# A nanobody against the phage gp6-like head-tail connector protein

Target, the phage gp6-like head-tail connector protein from Bacillota: MIPMPELRTKLRKLLDEQIPAGGSDADTRFLDADIDELLNEATNIYEAAATGWTLKAAMLQRELGQVESYSVGQERYDMRKLQDMVNYALKMAETYSRMAASSMGSVILRIQPPEVL

Starting nanobody, with both chains numbered sequentially: QVKLQESGGGLVQPGGSLRLSCASSVPISEFSLMGWYRQAPGKQRELVAGIISYGTIVYADSVKGRFTISRDDAKNTVFLQMNSLTTEDTAVYYCNALLLVDDEVSSYWGQGTQVTVSS

Backbone model:
């Protein structure tokens, strides 16, 4: 897909990576360039979202390993939060992967533009 | 009991290629996410590539275009094809698999395989 401001905003919402008020893309897990790459490599927005959530799951798994290395007291609570975030990211990645496949209408033999948005 | 075993590491010249394998003791179709991570001496473990059960694939920026992750469900194996290797790719490569059961995530790591890129 060609990255456009409206598509960037929509993808950030699907990834739960909206830029905070008064902030910038540096305050999120994905710079605008990262969002544009996800859109460029995808055929529909749900495919882009599936890829983004898969990246989030992999990043969170790495972060969990770091927390475990420094684990004392409060770190056990933070470790549980990271585990819950990995779980959620995996569920969202699988959900959007299914939605991406359904949006393609894979056996329709008529010429129609794919549904986007 | 889930066990992951990496193989295919070794010593290779810059510009060379290696193919890593991660064999699973259980069907890999059961994992939500499988991936490769690497750790160089004195550095933190970093993502290399991942693949979810529905086929979505992700790569670290540093390996895009050079590395390819794939899976073979019949062989219970995930592969990492590594091309155009540089000395910056020298690390221990670990296979990881995430299993999601009843809203709990279980993480399984292999023992690692050393990749050394040296002239």

All structures and outcomes here are computed predictions, and none has been confirmed by experiment.

## CDR2 and the CDR3 tip

S53G+D103A appeared to strongly disfavor predicted binding relative to the starting design, the initial reference. Binder Ser53 had no steady contact, while Asp103 had formed a salt bridge to target Lys91 and a backbone hydrogen bond to Asn87. The variant could not be placed reliably, and either a looser CDR2 or the missing polar side chain may have contributed.

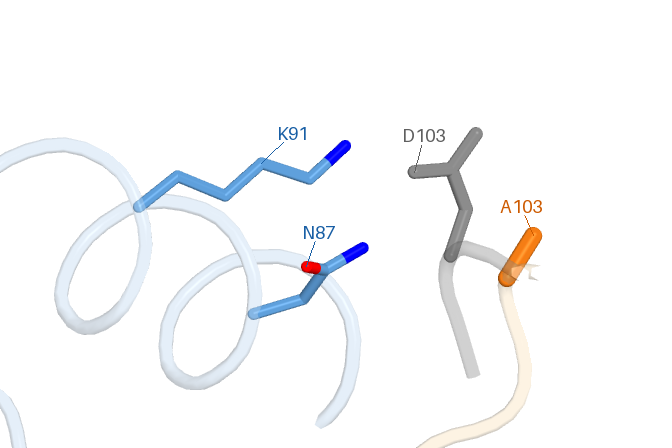
D103A laid onto the earlier pose near target Asn87 and Lys91, with the old side chain gray, the new one orange and target residues blue. Here and below, any dashes link polar atoms that lie close in one sampled model; the text follows the consensus of the predictions, so the two can differ.

The Y54N+T56Q variant's predicted binding fell far below the reference. Binder Tyr54 had rested against target Glu94 and Ser97, and Thr56 had touched Thr51 and hydrogen-bonded to Ser97. No dependable pose emerged, perhaps because two amides could not replace a broad ring and a compact branched side chain.

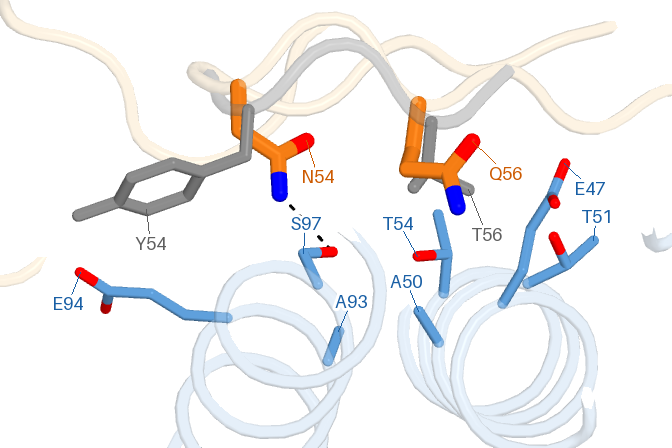
Y54N+T56Q with target Thr51, Glu94 and Ser97.

I52T+S53G+V58S+L98I made for a much worse predicted binder. Binder Ile52 had contacted target Thr54 and Ala93, Val58 had covered Thr51, Thr54 and Leu55, and Leu98 had met Gln61 and Leu90. Disturbing several nonpolar contacts at once may explain why the complex became uncertain.

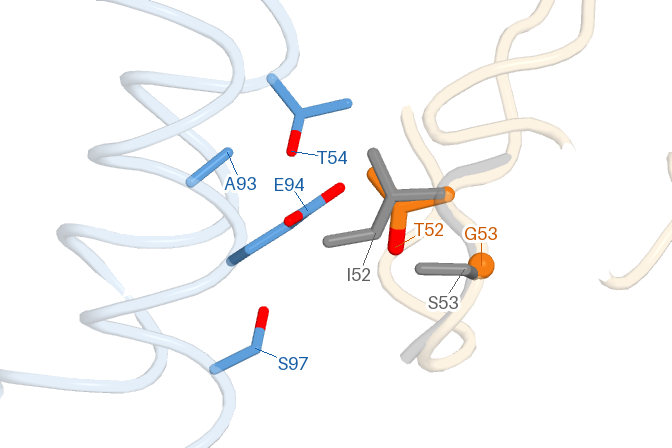
I52T and S53G laid onto the earlier pose near target Thr54 and Ala93.

After Y54F+D103N, the binder likely bound as before in the prediction, and the reference was kept. Binder Phe54 lay against target Ser97 and Arg98, no longer Glu94. Asn103 retained the backbone bond to target Asn87 and hydrogen-bonded to Lys91 in place of the salt bridge. Neither the tyrosine hydroxyl nor the aspartate charge seemed essential.

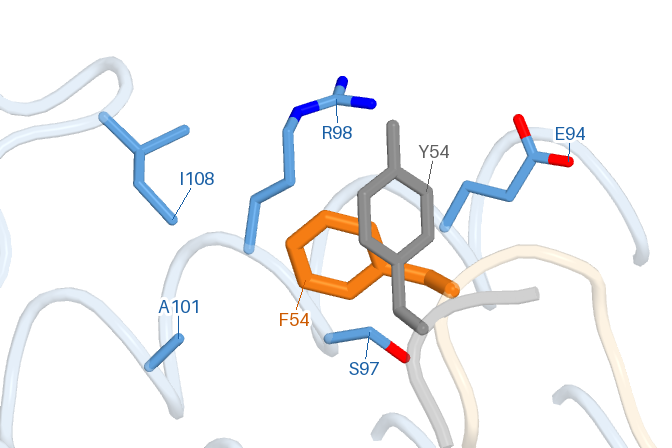
Y54F with target Glu94, Ser97 and Arg98.

## Loop contacts along the target helices

Once L33Y+I57P+V105G+S107L was introduced, the modelled interaction weakened sharply and its geometry was unresolved. Binder Leu33 had sat against target Ala57, Ala58 and Leu90, Val105 against Val86, Asn87 and Leu90, and Ser107 had hydrogen-bonded to Gln61. Crowding at the alanines, loss of the valine and hydroxyl, or proline strain in CDR2 could each have mattered.

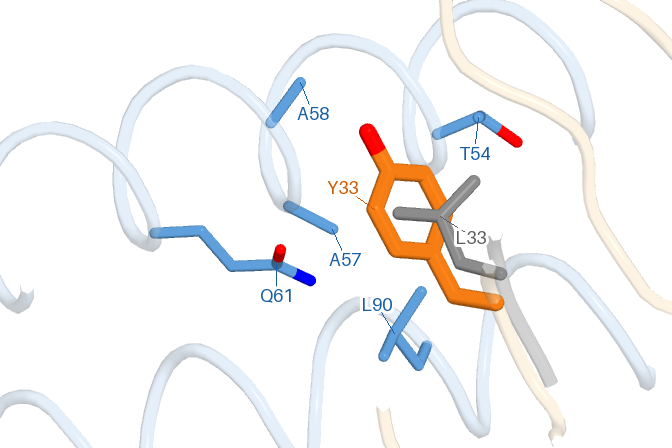
L33Y with target Ala57, Ala58 and Leu90.

The I57F+D103Y variant was a far weaker predicted binder than the reference, with no credible placement. Binder Ile57 had only grazed target Thr51, whereas Asp103 had engaged Asn87 and Lys91. An aromatic ring may have fitted that polar site poorly, though the two mutations were not separated.

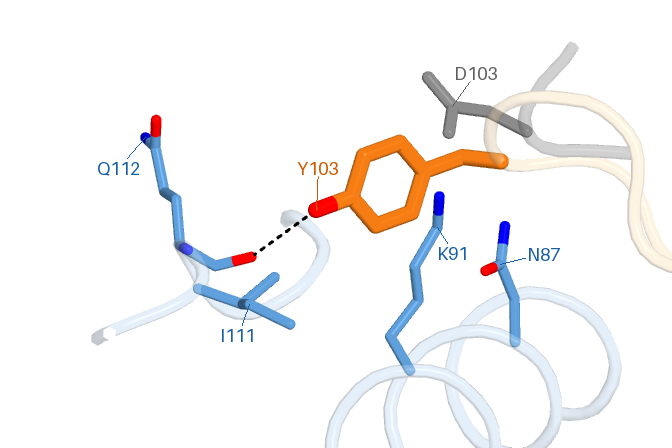
D103Y with target Asn87 and Lys91.

## Binder position 56 and the surrounding loops

F31L+T56I appeared to favor predicted binding and became the reference. Binder position 31 had no steady contact before or after. Ile56 gave up the hydrogen bond to target Ser97 but lay against Ala50 as well as Thr51, whose methyl groups plausibly suited it. Elsewhere, binder Leu100 gained target Leu90 and Val105 lost Asn87.

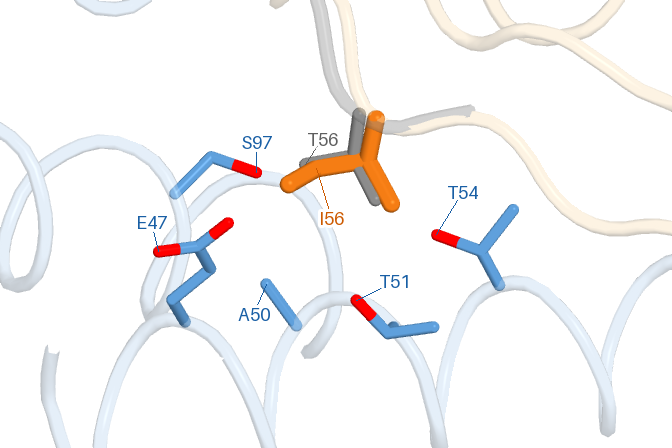
T56I with target Ala50, Thr51 and Ser97.

The L33F+I56H+N96Y+V105N variant greatly underperformed the reference in predicted binding and lacked a trustworthy pose. Rings replaced binder Leu33, Ile56 and Asn96, the last of which had just brushed target Gln61. The added bulk may have kept the surfaces apart, while asparagine at 105 offered a poor nonpolar partner for target Val86.

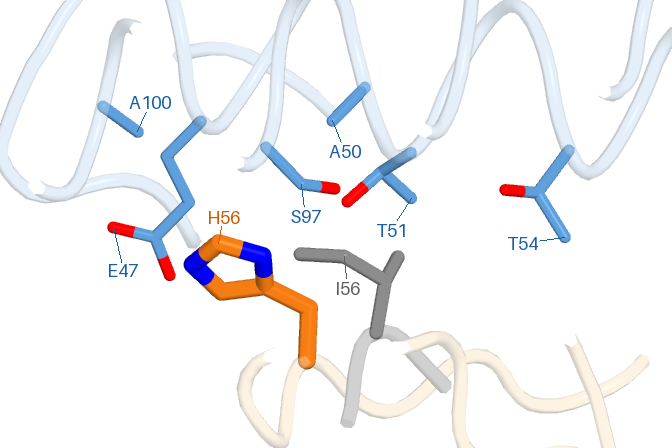
I56H with target Ala50, Thr51 and Thr54.

I52G+I56T made for a better predicted binder and was carried forward. Binder Gly52 surrendered the contacts with target Thr54 and Ala93, while the restored Thr56 touched Thr51 and Thr54 instead of Ala50 and Thr51. Removing bulk may have let CDR2 settle closer, but the contacts alone did not explain the gain.

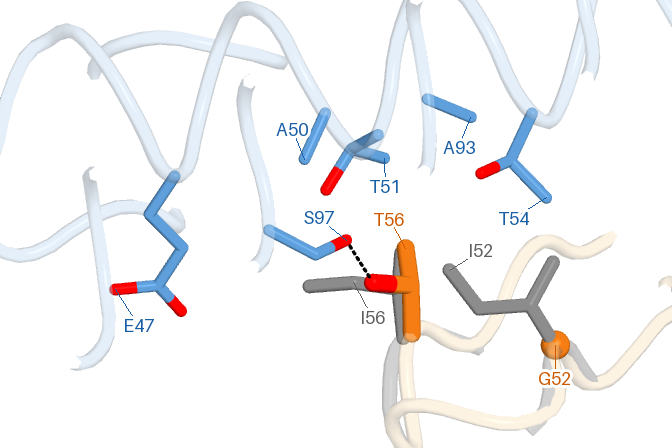
I52G+I56T with target Thr51, Thr54 and Ala93.

## The surface around target Leu90 and Gln61

After Y54T+L100N+D103W+V105Q, the binder was expected to bind far more loosely, and no clear arrangement was found. Binder Tyr54 had hydrogen-bonded to target Glu94, Leu100 had spanned Asn87, Leu90 and Lys91, and Val105 had met Gln83 and Val86. Stripping these nonpolar surfaces while putting tryptophan at a polar site was probably too disruptive.

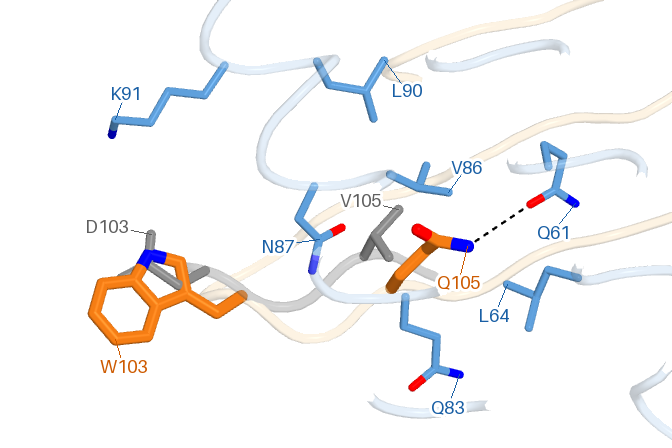
D103W and V105Q with target Gln83, Val86, Asn87 and Lys91.

With S32E+L100W, the computed interaction weakened drastically and the binder's position became doubtful. Binder Ser32 and Leu100 had both touched target Leu90. A carboxylate beside that leucine, or a rigid indole replacing Leu100, may have been hard to accommodate.

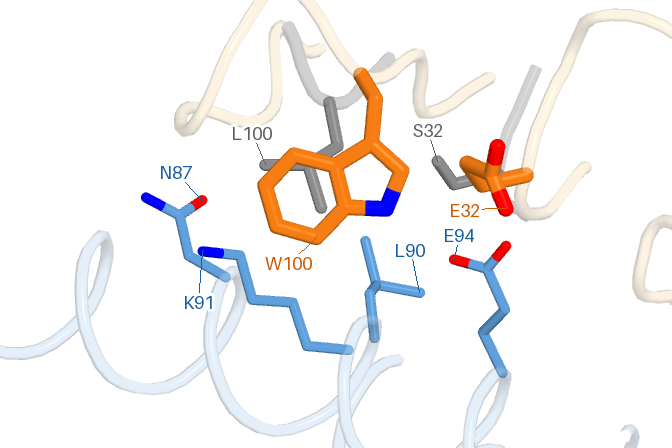
S32E+L100W with target Asn87, Leu90, Lys91 and Glu94.

The S32I+T56L variant was a much weaker predicted binder, without a reliable complex. Binder Ser32 had contacted target Leu90, and Thr56 had met Thr51 and Thr54. Since isoleucine had worked at 56, albeit before I52G, hydrophobicity alone seemed an unlikely cause. Leucine's different branching or crowding at 32 was more plausible.

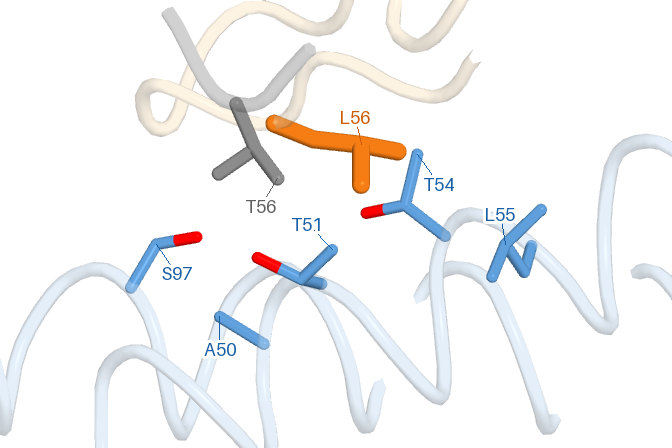
T56L laid onto the earlier pose near target Thr51 and Thr54.

Y59N+D103Y+V105I+S107N appeared to heavily disfavor predicted binding, leaving the pose undetermined. Binder Tyr59 had no steady contact, but the other three positions had reached target Asn87 and Lys91, Gln83 and Val86, and Gln61, respectively. All three side chains grew, possibly overfilling the CDR3 side of the interface.

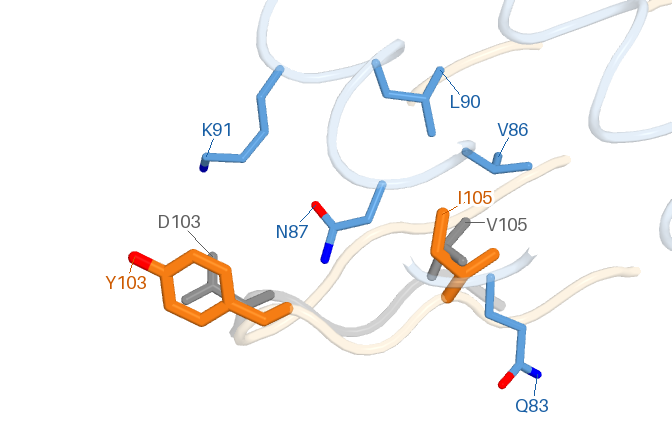
D103Y and V105I with target Gln83, Val86, Asn87 and Lys91.

The S32T+N96A+L100R+D103S variant outperformed the reference in predicted binding and replaced it. Binder Arg100 kept leucine's contacts with target Asn87, Leu90 and Lys91, and added a hydrogen bond to Asn87 and a salt bridge to Glu94. Its long stem and charged tip seemed well matched to this mixed surface, although no variant isolated it.

Binder Ser103 lost the Lys91 salt bridge and only skimmed target Asn87, Thr32 stayed on Leu90, and Ala96 drew back from Gln61. The backbone of binder Ala97 gained a hydrogen bond to target Gln61, Leu33 reached Thr54 and Leu98 reached Ala57, while Val105 left Gln83.

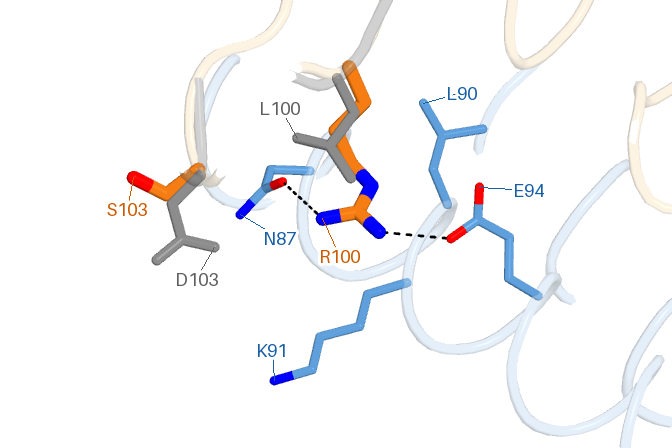
L100R and D103S with target Asn87, Leu90, Lys91 and Glu94.

V105A+S107R made for a far worse predicted binder that could not be docked convincingly. Binder Val105 had covered target Val86 and Asn87, and Ser107 had hydrogen-bonded to Gln61. Alanine offered less surface, and arginine was perhaps too long for the serine's site.

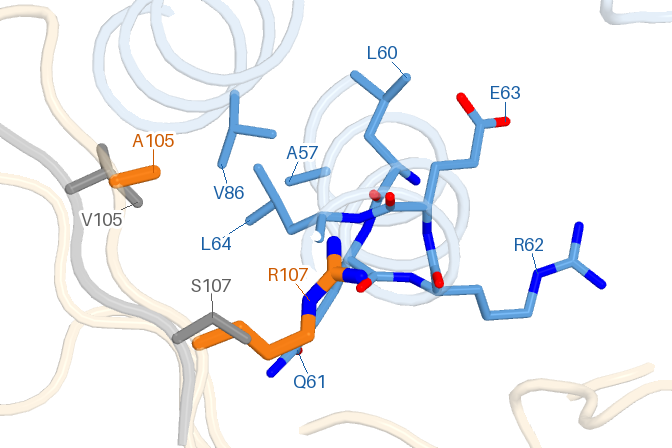
V105A+S107R laid onto the earlier pose near target Gln61 and Val86.

After T32F+L33V+L98Y+R100N, modelled binding was much looser, with no well-supported orientation. All four binder residues had touched target Leu90, and Arg100 had also paired with Glu94. Enlarging two and shortening two likely spoiled the fit around that leucine.

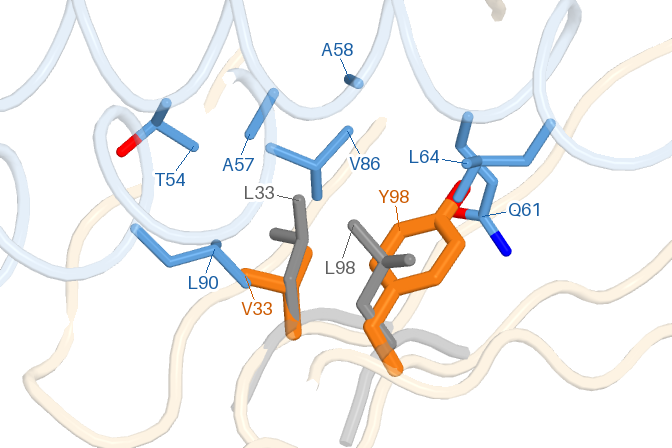
L33V and L98Y laid onto the earlier pose near target Ala57, Gln61 and Leu90.

## The CDR2 edge

Once T56Y+I57R was introduced, the predicted interaction weakened, and the reference stood. Binder Tyr56 contacted target Glu47, Ala50 and Ser97 instead of Thr51 and Thr54, while Arg57, like isoleucine, scarcely reached Thr51. Binder Leu33 lost target Thr54, and Tyr54 lost Ala93 and traded its hydrogen bond from Thr54 to Glu94. Binder Lys64 gained contact with target Glu37, but Asp61 also approached that like charge. The larger side chains may have displaced CDR2.

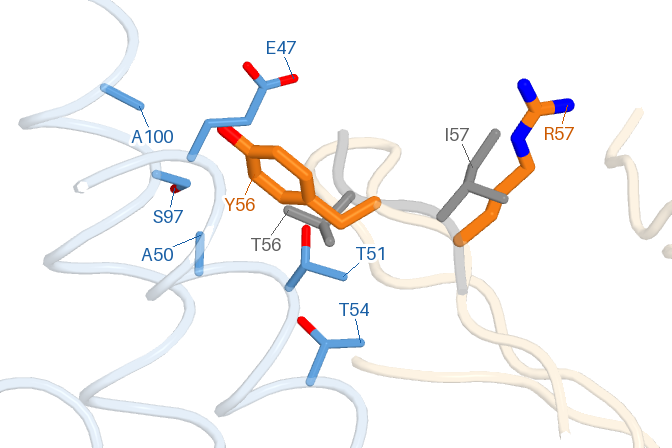
T56Y+I57R with target Glu47, Ala50, Thr51 and Thr54.

## What the target favors

The best design carried F31L+S32T+I52G+N96A+L100R+D103S. It had a confidently modelled interface and far better predicted binding than the start.

Its sequence: QVKLQESGGGLVQPGGSLRLSCASSVPISELTLMGWYRQAPGKQRELVAGIGSYGTIVYADSVKGRFTISRDDAKNTVFLQMNSLTTEDTAVYYCAALLRVDSEVSSYWGQGTQVTVSS

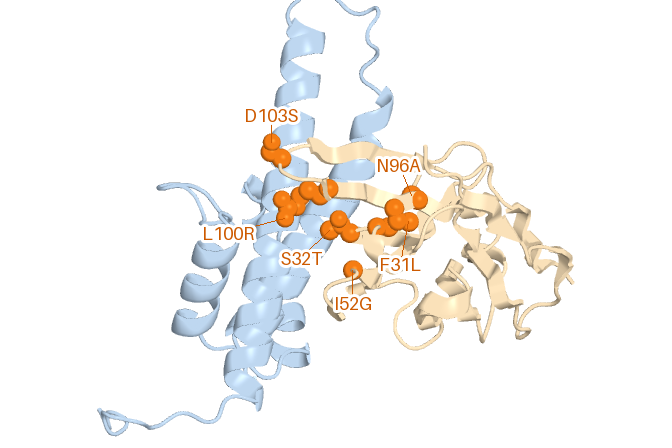
The whole final complex, with the target pale blue, the binder pale orange and side chains that differ from the start as orange spheres.

The predictions favored aliphatic packing on the target's helices: binder Leu33 and Leu98 around target Ala57 and Leu90, Val58 on Thr51, Thr54 and Leu55, and Val105 on Val86. They also favored serine or threonine at binder position 32, an aromatic at 54 beside target Ser97, and beta-branched threonine or isoleucine at 56. Glycine at 52 and alanine at 96 each accompanied a gain.

The favored polar contacts joined binder Arg100 to target Asn87 and Glu94, Ser107 and the Ala97 backbone to Gln61, and framework Lys64 to Glu37 and Glu41. Binder framework Tyr37 and Leu47 met target Ala58. Position 103 accepted small polar residues without needing a charge.

The predictions argued against aromatics at binder positions 32, 33, 56, 98, 100 and 103, glycine at 53, and replacing Val105 or Ser107. Every variant combined mutations, so these cautions describe patterns across variants, and the effect of any single mutation remains uncertain.